# Side-chain swaps in a minibinder against a CpaF/VirB11 family protein

The starting design is a 67-residue minibinder that sets a strand and a helix against a CpaF/VirB11 family protein from Enterobacterales. All structures and effects on binding described here come from computer prediction, and none is measured.

Target sequence, possibly a single domain: GDMPRFMEKAVEYGKTIFIVGETGSGKTTYMKTLLHSIPRHLRLTTIEDNPEIRFYHHTNYVHLFYPADAGDNAIITPGRLIRANYRMNPDRMLLAEIRGQEAWDALKIVGSGHEGLMTSLHAGSPEECIEGLIDRCYENPDCRNMPFDVLLRKVLKSVDVIVSIDIHGDIRRMSDVYFKP

Starting design: MSESEEDFELEYDEGGIYVPPSNLEDALQILENILIDMEDEDEEDREELEEIIESAKKAIKRIKRRQ

Predicted complex (target, then binder):
């Protein structure tokens, strides 16, 4: 179906958006359909392991790439790119996918007041997204001893919109949407 | 409005930075910020990144001379 006008406004207004779905569900493709709603004058940064995001109408951007298979010994990791990018004060950060401990770095960025984080996560529902974020944060040494209730509160406060993407046959569709009240 | 052929591409074994020509300084600043983030890391890893940064500075100086 058509992308709902609600999501266009969420992007325009800089809401924190998580796109979730299974591998092959089209999460990154859906994220790319939302890019046109980002105001054109804004400073954008992307962080990816596979170059997929391109801007055709935005001129102020930085694309950052990290190796997908780098492990803990890599010089360039997604967590480092998130932290290094935050020091640049981008208007919007597009993180292609959260897979591990960089989840905590992303939440810290949102907690400091940065708007418009858009990212994806491998999860089957908004509830699984929340759980998955918490699990990935615990992979970060900074969070290993953090009480569960504290971390849950931070996650719930930071996430504005969770959109579940599902492919049924050849049709990509939004199957569930969470809004922070 | 084409992104692909006009971007500056800084590629290295463990990643890359792509920016339009107007954002060349952003590419350097990102690398410096990564080095700052690594202050408590192994000296060998820091020296490797410093070499990458120095190479990037040279490349950017060459591009700016061509303006």
């Amino acid at each position: 179906g058509d992308m709902p006008r609600f999501m266009e406004k969420a992007v325009e207004y800089g809401k924190t958006i998580f796109i979730v779905g299974e591998t092959g569900s089209g999460k990154t493709t859906y994220m790319k359909t939302l890019l046109h709603s980002i105001p054109r004058h804004l400073r954008l940064t992307t962080i990816e392991d596979n170059p997929e995001i391109r801007f055709y109408h935005h001129t102020n951007y930085v694309h950052l790439f990290y190796p997908a298979d780098a492990g803990d010994n890599a010089i360039i990791t997604p967590g480092r790119l998130i932290r290094a990018n935050y020091r640049m004060n981008p208007d919007r950060m597009l993180l292609a996918e959260i897979r591990g401990q960089e989840a905590w770095d992303a939440l810290k960025i949102v907690g400091s007041g940065h708007e418009g984080l858009m990212t994806s996560l491998h999860a089957g529902s908004p509830e699984e997204c929340i759980e998955g974020l918490i699990d990935r944060c615990y992979e970060n040494p900074d969070c290993r001893n953090m009480p569960f209730d504290v971390l849950l509160r931070k996650v719930l406060k930071s996430v504005d919109v969770i959109v579940s993407i599902d492919i049924h046959g050849d049709i990509r569709r939004m199957s569930d949407v969470y809004f922070k009240p | 409005m084409s992104e692909s052929e006009e971007d500056f591409e800084l590629e290295y074994d463990e990643g890359g930075i792509y920016v339009p020509p107007s954002n060349l300084e952003d590419a350097l600043q990102i690398l410096e910020n990564i080095l700052i983030d690594m202050e408590d890391e192994d000296e060998e890893d820091r020296e490797e990144l410093e070499e990458i940064i120095e190479s990037a500075k040279k490349a950017i100086k060459r591009i700016k001379r061509r303006q």

The binder's second strand runs along target residues Y61 to F65, with backbone hydrogen bonds from binder G16 and Y18. Its first helix lays I30 and I34 against a patch that includes target L64, I76, L81 and M88, while binder D26, D37 and E41 form salt bridges with target arginines. Each round applies one or more swaps to the parent, the best binder so far, and is judged against it.

## Binder loops and the first helix

Round 1 makes P20W+M38F. Loop residue P20 rests on target Y61, and M38 in the first helix lies against target I75 and R80. The variant scores below the parent and is dropped. The binder shifts: W20 takes over the backbone bond to target H63, Y18 pairs with target F65, and F38 only grazes target R80. The altered strand pairing may be the cost, though neither swap is tested alone.

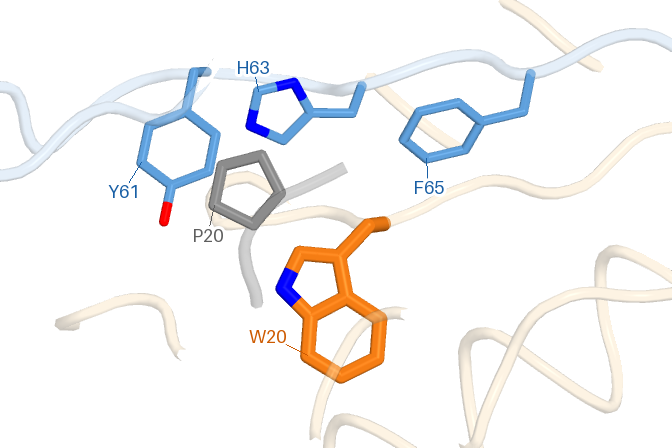
P20W near target Y61, H63 and F65, with the old binder laid onto the new pose, the old side chain gray, the new one orange and target residues blue. The close-ups each come from a single predicted structure, whose polar contacts are dashed; the text follows the consensus of the predictions, so the two can differ.

Round 2 tries D42Y, at a loop position with no lasting target contact. The modelled interaction gets weaker. Y42 makes no stable contact either, so the contacts do not explain the loss.

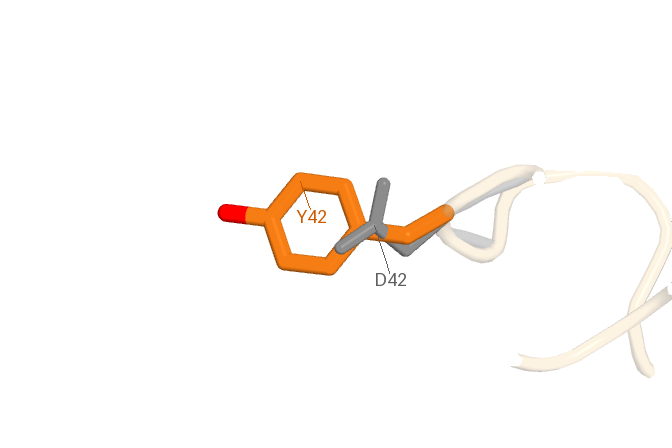
D42Y, with no target residue near enough to draw.

Round 3 combines S22N+I30T. Loop residue S22 brushes target T59, whereas helical I30 sits against target L64, N85 and M88. The pair ranks far lower, and the binder can no longer be placed reliably. A small polar threonine probably fills this largely hydrophobic site poorly, although S22N may contribute.

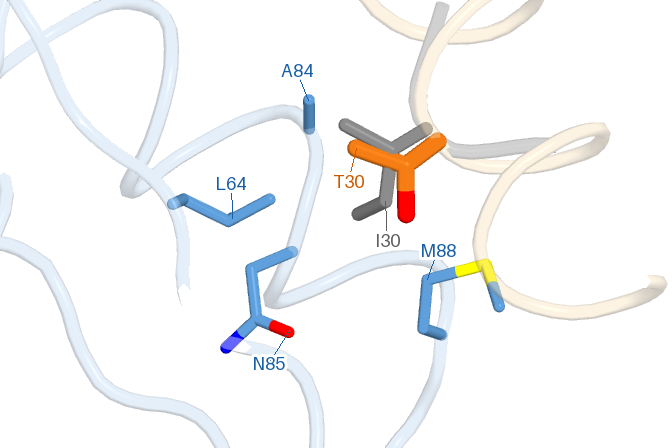
I30T with target L64, A84, N85 and M88.

## The binder's N-terminal segment

Round 4 introduces M1H+Y12F, both in loops. M1 lightly touches target Y56, and Y12 leans on target I76. The ranking is essentially unchanged, and the parent stays. H1 has no regular partner and E3 loses its contact with target R54 and its hydrogen bond to target H63. F12 still meets target I76, suggesting that the tyrosine hydroxyl is dispensable.

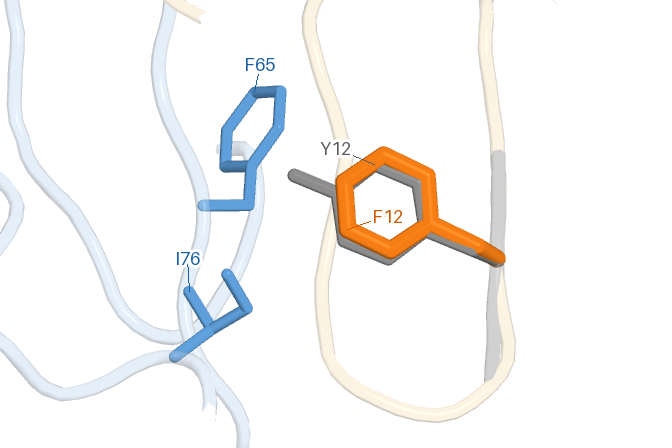
Y12F beside target F65 and I76.

Round 5 reverses a charge with E9R, at a first-strand position without persistent target contact. The swap is computed to be favorable and enters the parent. R9 shows no persistent contact in this model either. A benefit from reducing the binder's considerable negative charge is possible, but the contacts offer no explanation.

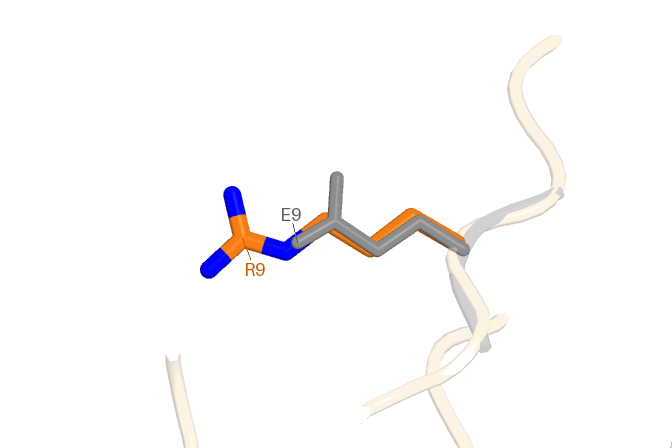
E9R, with no target residue within drawing distance.

Round 6 tests E3Y. Loop residue E3 lies against target R54, Y61 and H63, and hydrogen-bonds to target H63 and the F55 backbone. The modelled interaction gets much weaker. Y3 keeps those hydrogen bonds but packs less against H63, while binder D7 leaves target Y61 and binder Y18 leaves target F65. The bulky ring may disturb how the neighboring segment settles.

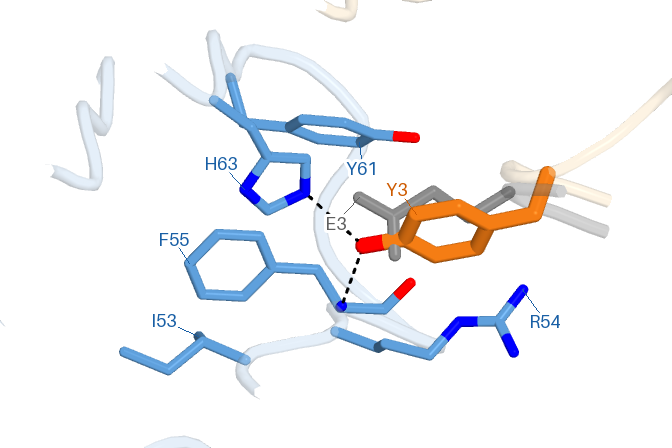
E3Y among target I53, R54, F55, Y61 and H63.

## The helix face and the paired strand

Round 7 makes I34Q in the first helix, where isoleucine nestles against target I76, R80 and L81. The result is far inferior by the score, with no dependable binding pose. The likely cause is a polar amide placed where the target's nonpolar side chains favor a hydrocarbon partner.

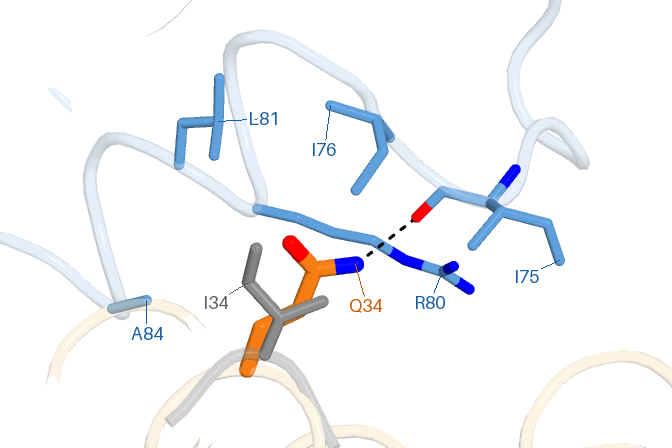
I34Q with target I75, I76, R80, L81 and A84.

Round 8 pairs S2T+Y18D. S2, near the terminus, has no stable contact, while strand residue Y18 touches target P51, H63 and F65 and bonds to the H63 backbone. The variant ranks lower. T2 remains free, and D18 loses target P51 but keeps the rest. Negative charge may be unwelcome at position 18, although its effect is not separated from that of S2T.

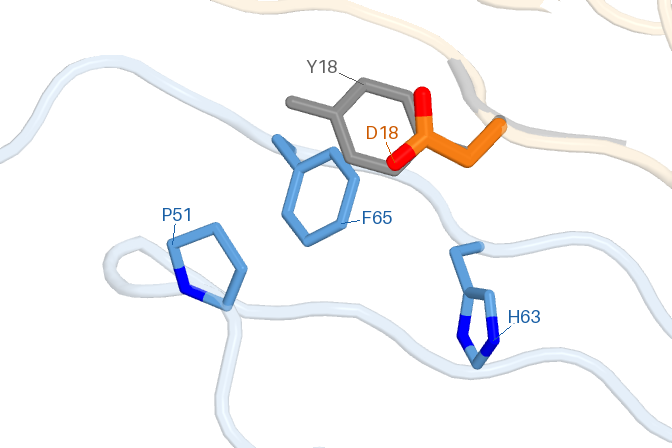
Y18D beside target P51, H63 and F65.

Round 9 applies Y18R+D37L, replacing the same tyrosine and a helical aspartate that forms salt bridges with target R80 and R83. The combination is computed to be unfavorable. R18 retains the backbone bond but sits near the like charge of target R54, and L37 touches target R83 and A84 without salt bridges. Either change in charge could matter.

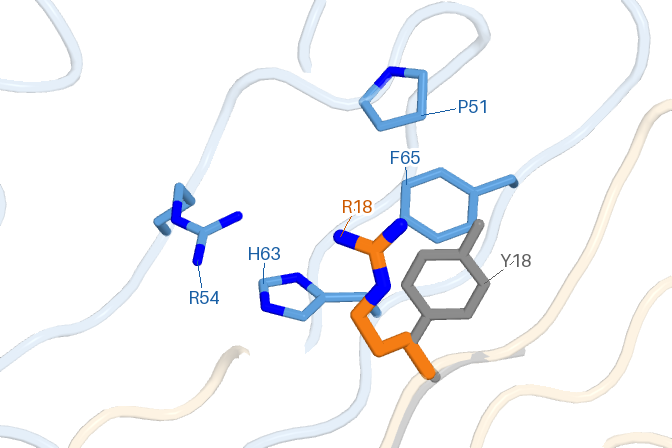
Y18R near target P51, R54, H63 and F65.

Round 10 makes Y18N alone, again removing the ring that lies on target P51, H63 and F65. It scores about level with the parent and is not kept. N18 makes the same contacts as D18 did, so losing P51 appears tolerable. The backbone bond, which survives in all these variants, may matter more than the ring.

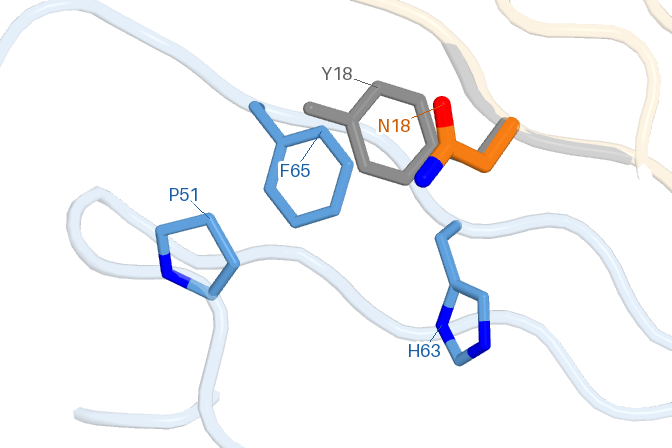
Y18N with target P51, H63 and F65.

Round 11 isolates D37L, at the aspartate paired with target R80 and R83. It scores far below the parent. L37 again meets target R83 and A84; binder E14 also nears the like-charged target D69, and binder D26 leaves target V62. The lost salt bridges are the probable cause, though it is unclear why the penalty is milder alongside Y18R.

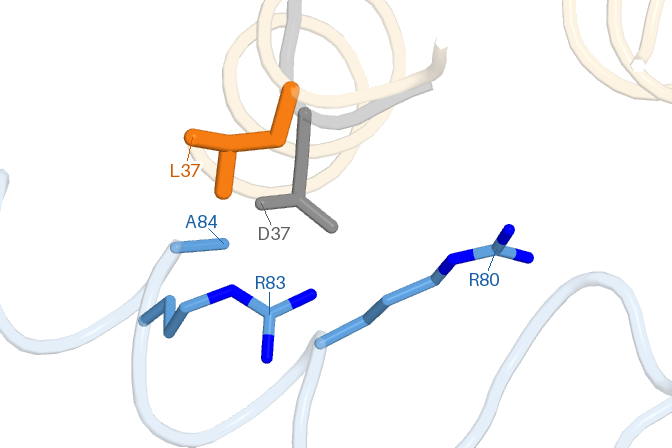
D37L facing target R80, R83 and A84.

Round 12 brings V19F+N33V. Strand residue V19 rests on target V62, and helical N33 touches target A84 and R87 while hydrogen-bonding to the A84 backbone. The modelled interaction becomes far weaker. Both new residues keep those neighbors, but valine cannot supply the hydrogen bond. That loss, crowding by F19, or both may be responsible.

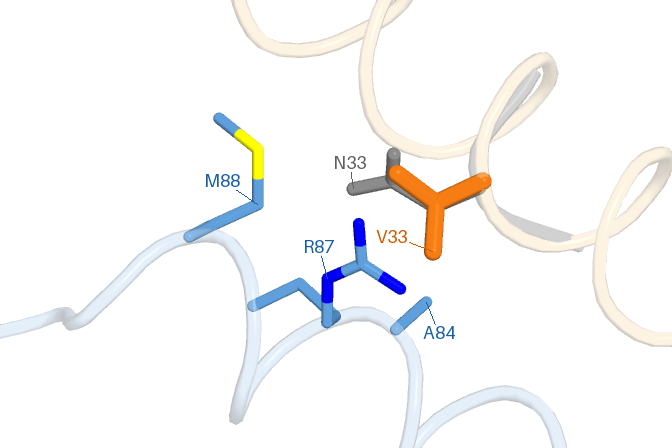
N33V beside target A84, R87 and M88.

## Around and within the hydrophobic patch

Round 13 makes Y12V+E48K. Y12 contacts target I76, and E48 in the second helix contacts target I75. The variant ranks higher and becomes the parent. V12 and K48 keep the same partners, so a small aliphatic residue seems sufficient at position 12. The move toward positive charge resembles E9R, but neither swap can be credited alone.

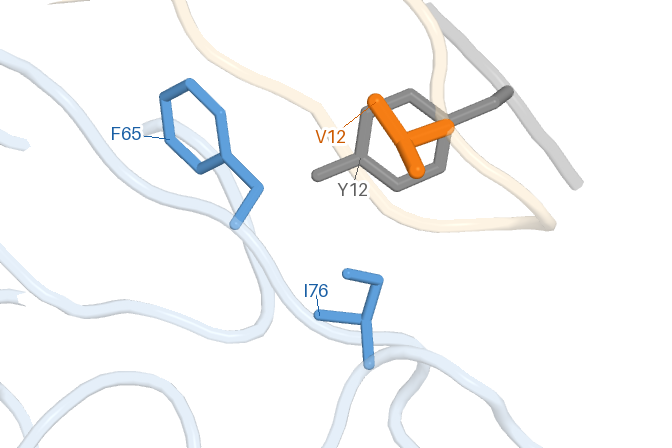
Y12V near target F65 and I76.

Round 14 alters two loop residues with E14Q+P20K, where E14 touches target P67 and P20 touches target Y61. The pair is computed to be strongly unfavorable. Both contacts persist, yet binder D7 stops packing against target Y61 and binder N23 moves its hydrogen bond from target N60 to the T59 backbone. Proline's rigidity may help shape this loop, which would fit round 1, although both rounds include a second swap.

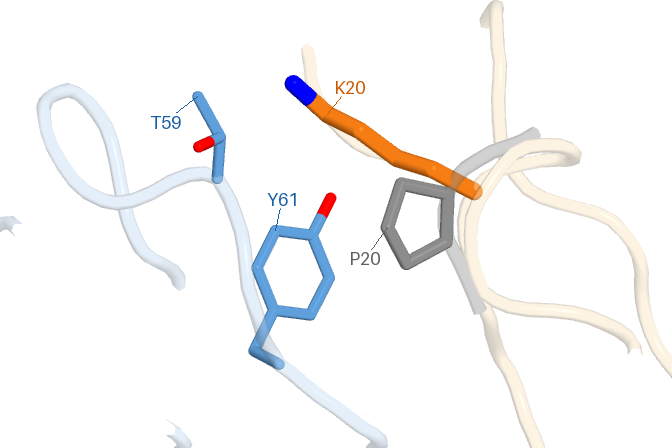
P20K with target T59 and Y61.

Round 15 tries E3K, at a residue that in the current parent rests only on target Y56. The score is about the same, and the parent is retained. K3 lies against target T59 instead. This tail seems able to change partners and tolerate a flexible side chain of either charge, in contrast to the earlier ring.

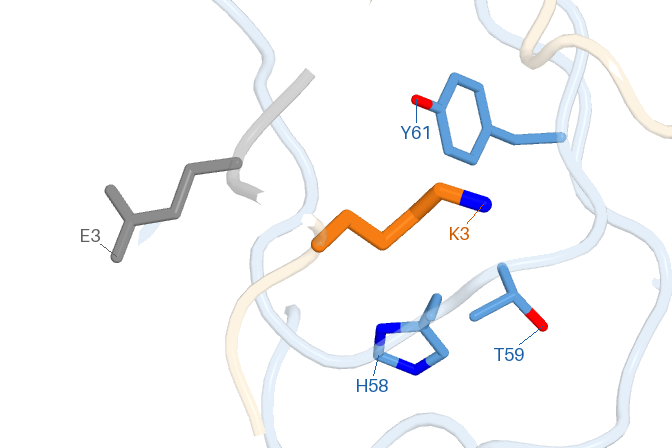
E3K near target H58, T59 and Y61, with the old binder laid onto the new pose.

Round 16 combines I17E+I30Q. Strand residue I17 and helical I30 both press on target L64, and I30 also reaches target M88. The design ranks far lower and has no reliable placement on the target. As in rounds 3 and 7, polar groups replace interface isoleucine, which suggests that the pose depends on this hydrophobic cluster.

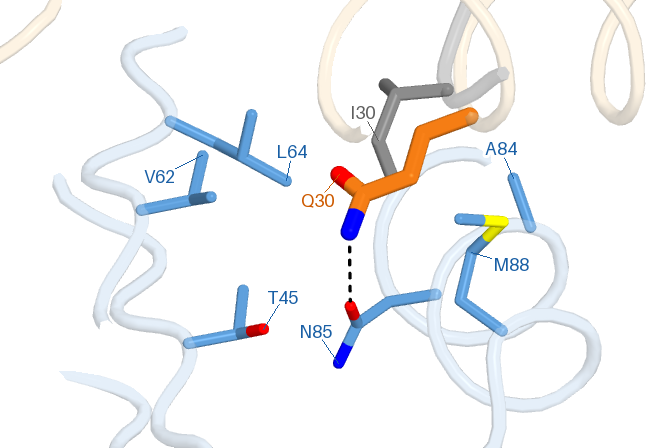
I30Q among target T45, V62, L64, A84, N85 and M88.

## The rim near the target's arginines

Round 17 introduces F8L+E41P. F8 in the first strand has no lasting target contact, and loop residue E41 forms a salt bridge with target R80. The variant is superior by the score and is carried forward. Neither new residue holds a target contact, but binder V12 gains target I75 and binder N23 trades target N60 for the T59 backbone. The salt bridge thus appears expendable; the gain may be indirect, perhaps from a stiffer loop or altered packing within the binder.

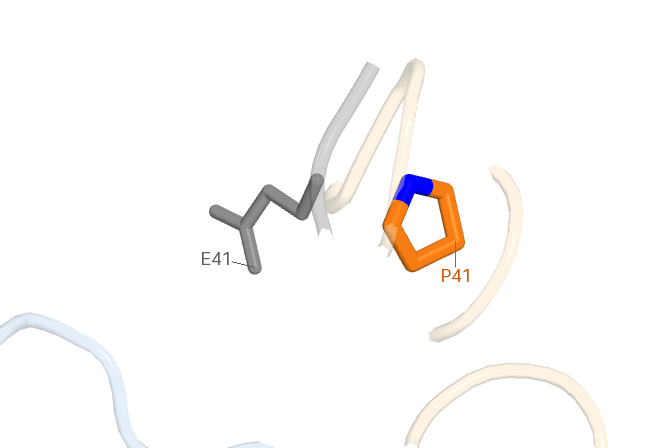
E41P, with the old binder laid onto the new pose and no target residue close enough to draw.

Round 18 tests D13P+I36D. Loop residue D13 skims target P67 and I75, and helical I36 just reaches target R87. The variant scores far below the parent. D36 forms a salt bridge with target R87, and P13 settles on target I75 as V12 loses it. Proline may strain the loop, or aspartate, a poor helix former, may destabilize the helix enough to outweigh the new contacts.

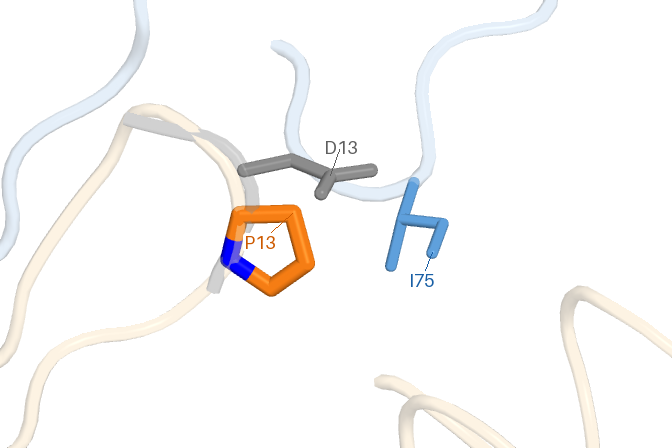
D13P beside target I75.

## The whole interface

The best design comes from round 17. It carries F8L+E9R+Y12V+E41P+E48K, ranks far higher than the start and has a confidently predicted interface. In this model binder R9 rests on target F65, and binder V12, M38, D45, K48 and L49 gather around target I75.

Final sequence: MSESEEDLRLEVDEGGIYVPPSNLEDALQILENILIDMEDPDEEDREKLEEIIESAKKAIKRIKRRQ

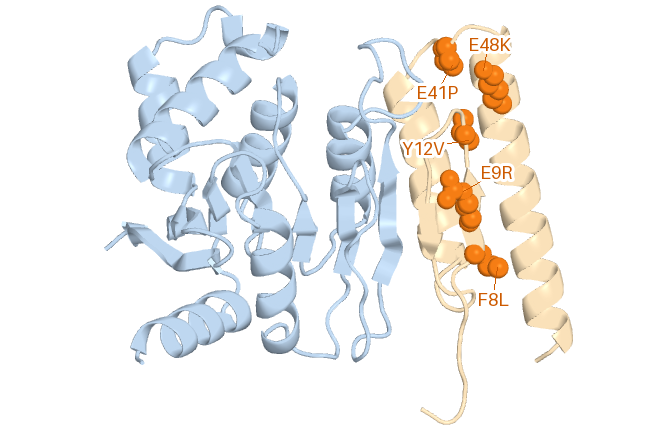
The final complex, with the target pale blue, the binder pale orange and side chains that differ from the start as orange spheres.

The predictions favor a binder that pairs its backbone with target H63 and F65 and covers target L64, I76, L81 and M88 with hydrophobic side chains, here I17, I30 and I34. They also favor an acidic residue at binder position 37, facing target R80 and R83. Binder V19, P20 and N33 seem worth keeping, though that evidence comes from paired swaps. Position 18 accepts neutral tyrosine or asparagine, and position 12 accepts an aromatic ring or valine.

The computed gains come from peripheral swaps that leave this core intact, and each gain lowers the binder's negative charge, although that change alone does not assure one. The predictions argue against polar residues in the hydrophobic cluster, removal of the D37 salt bridges, and tyrosine at binder positions 3 or 42.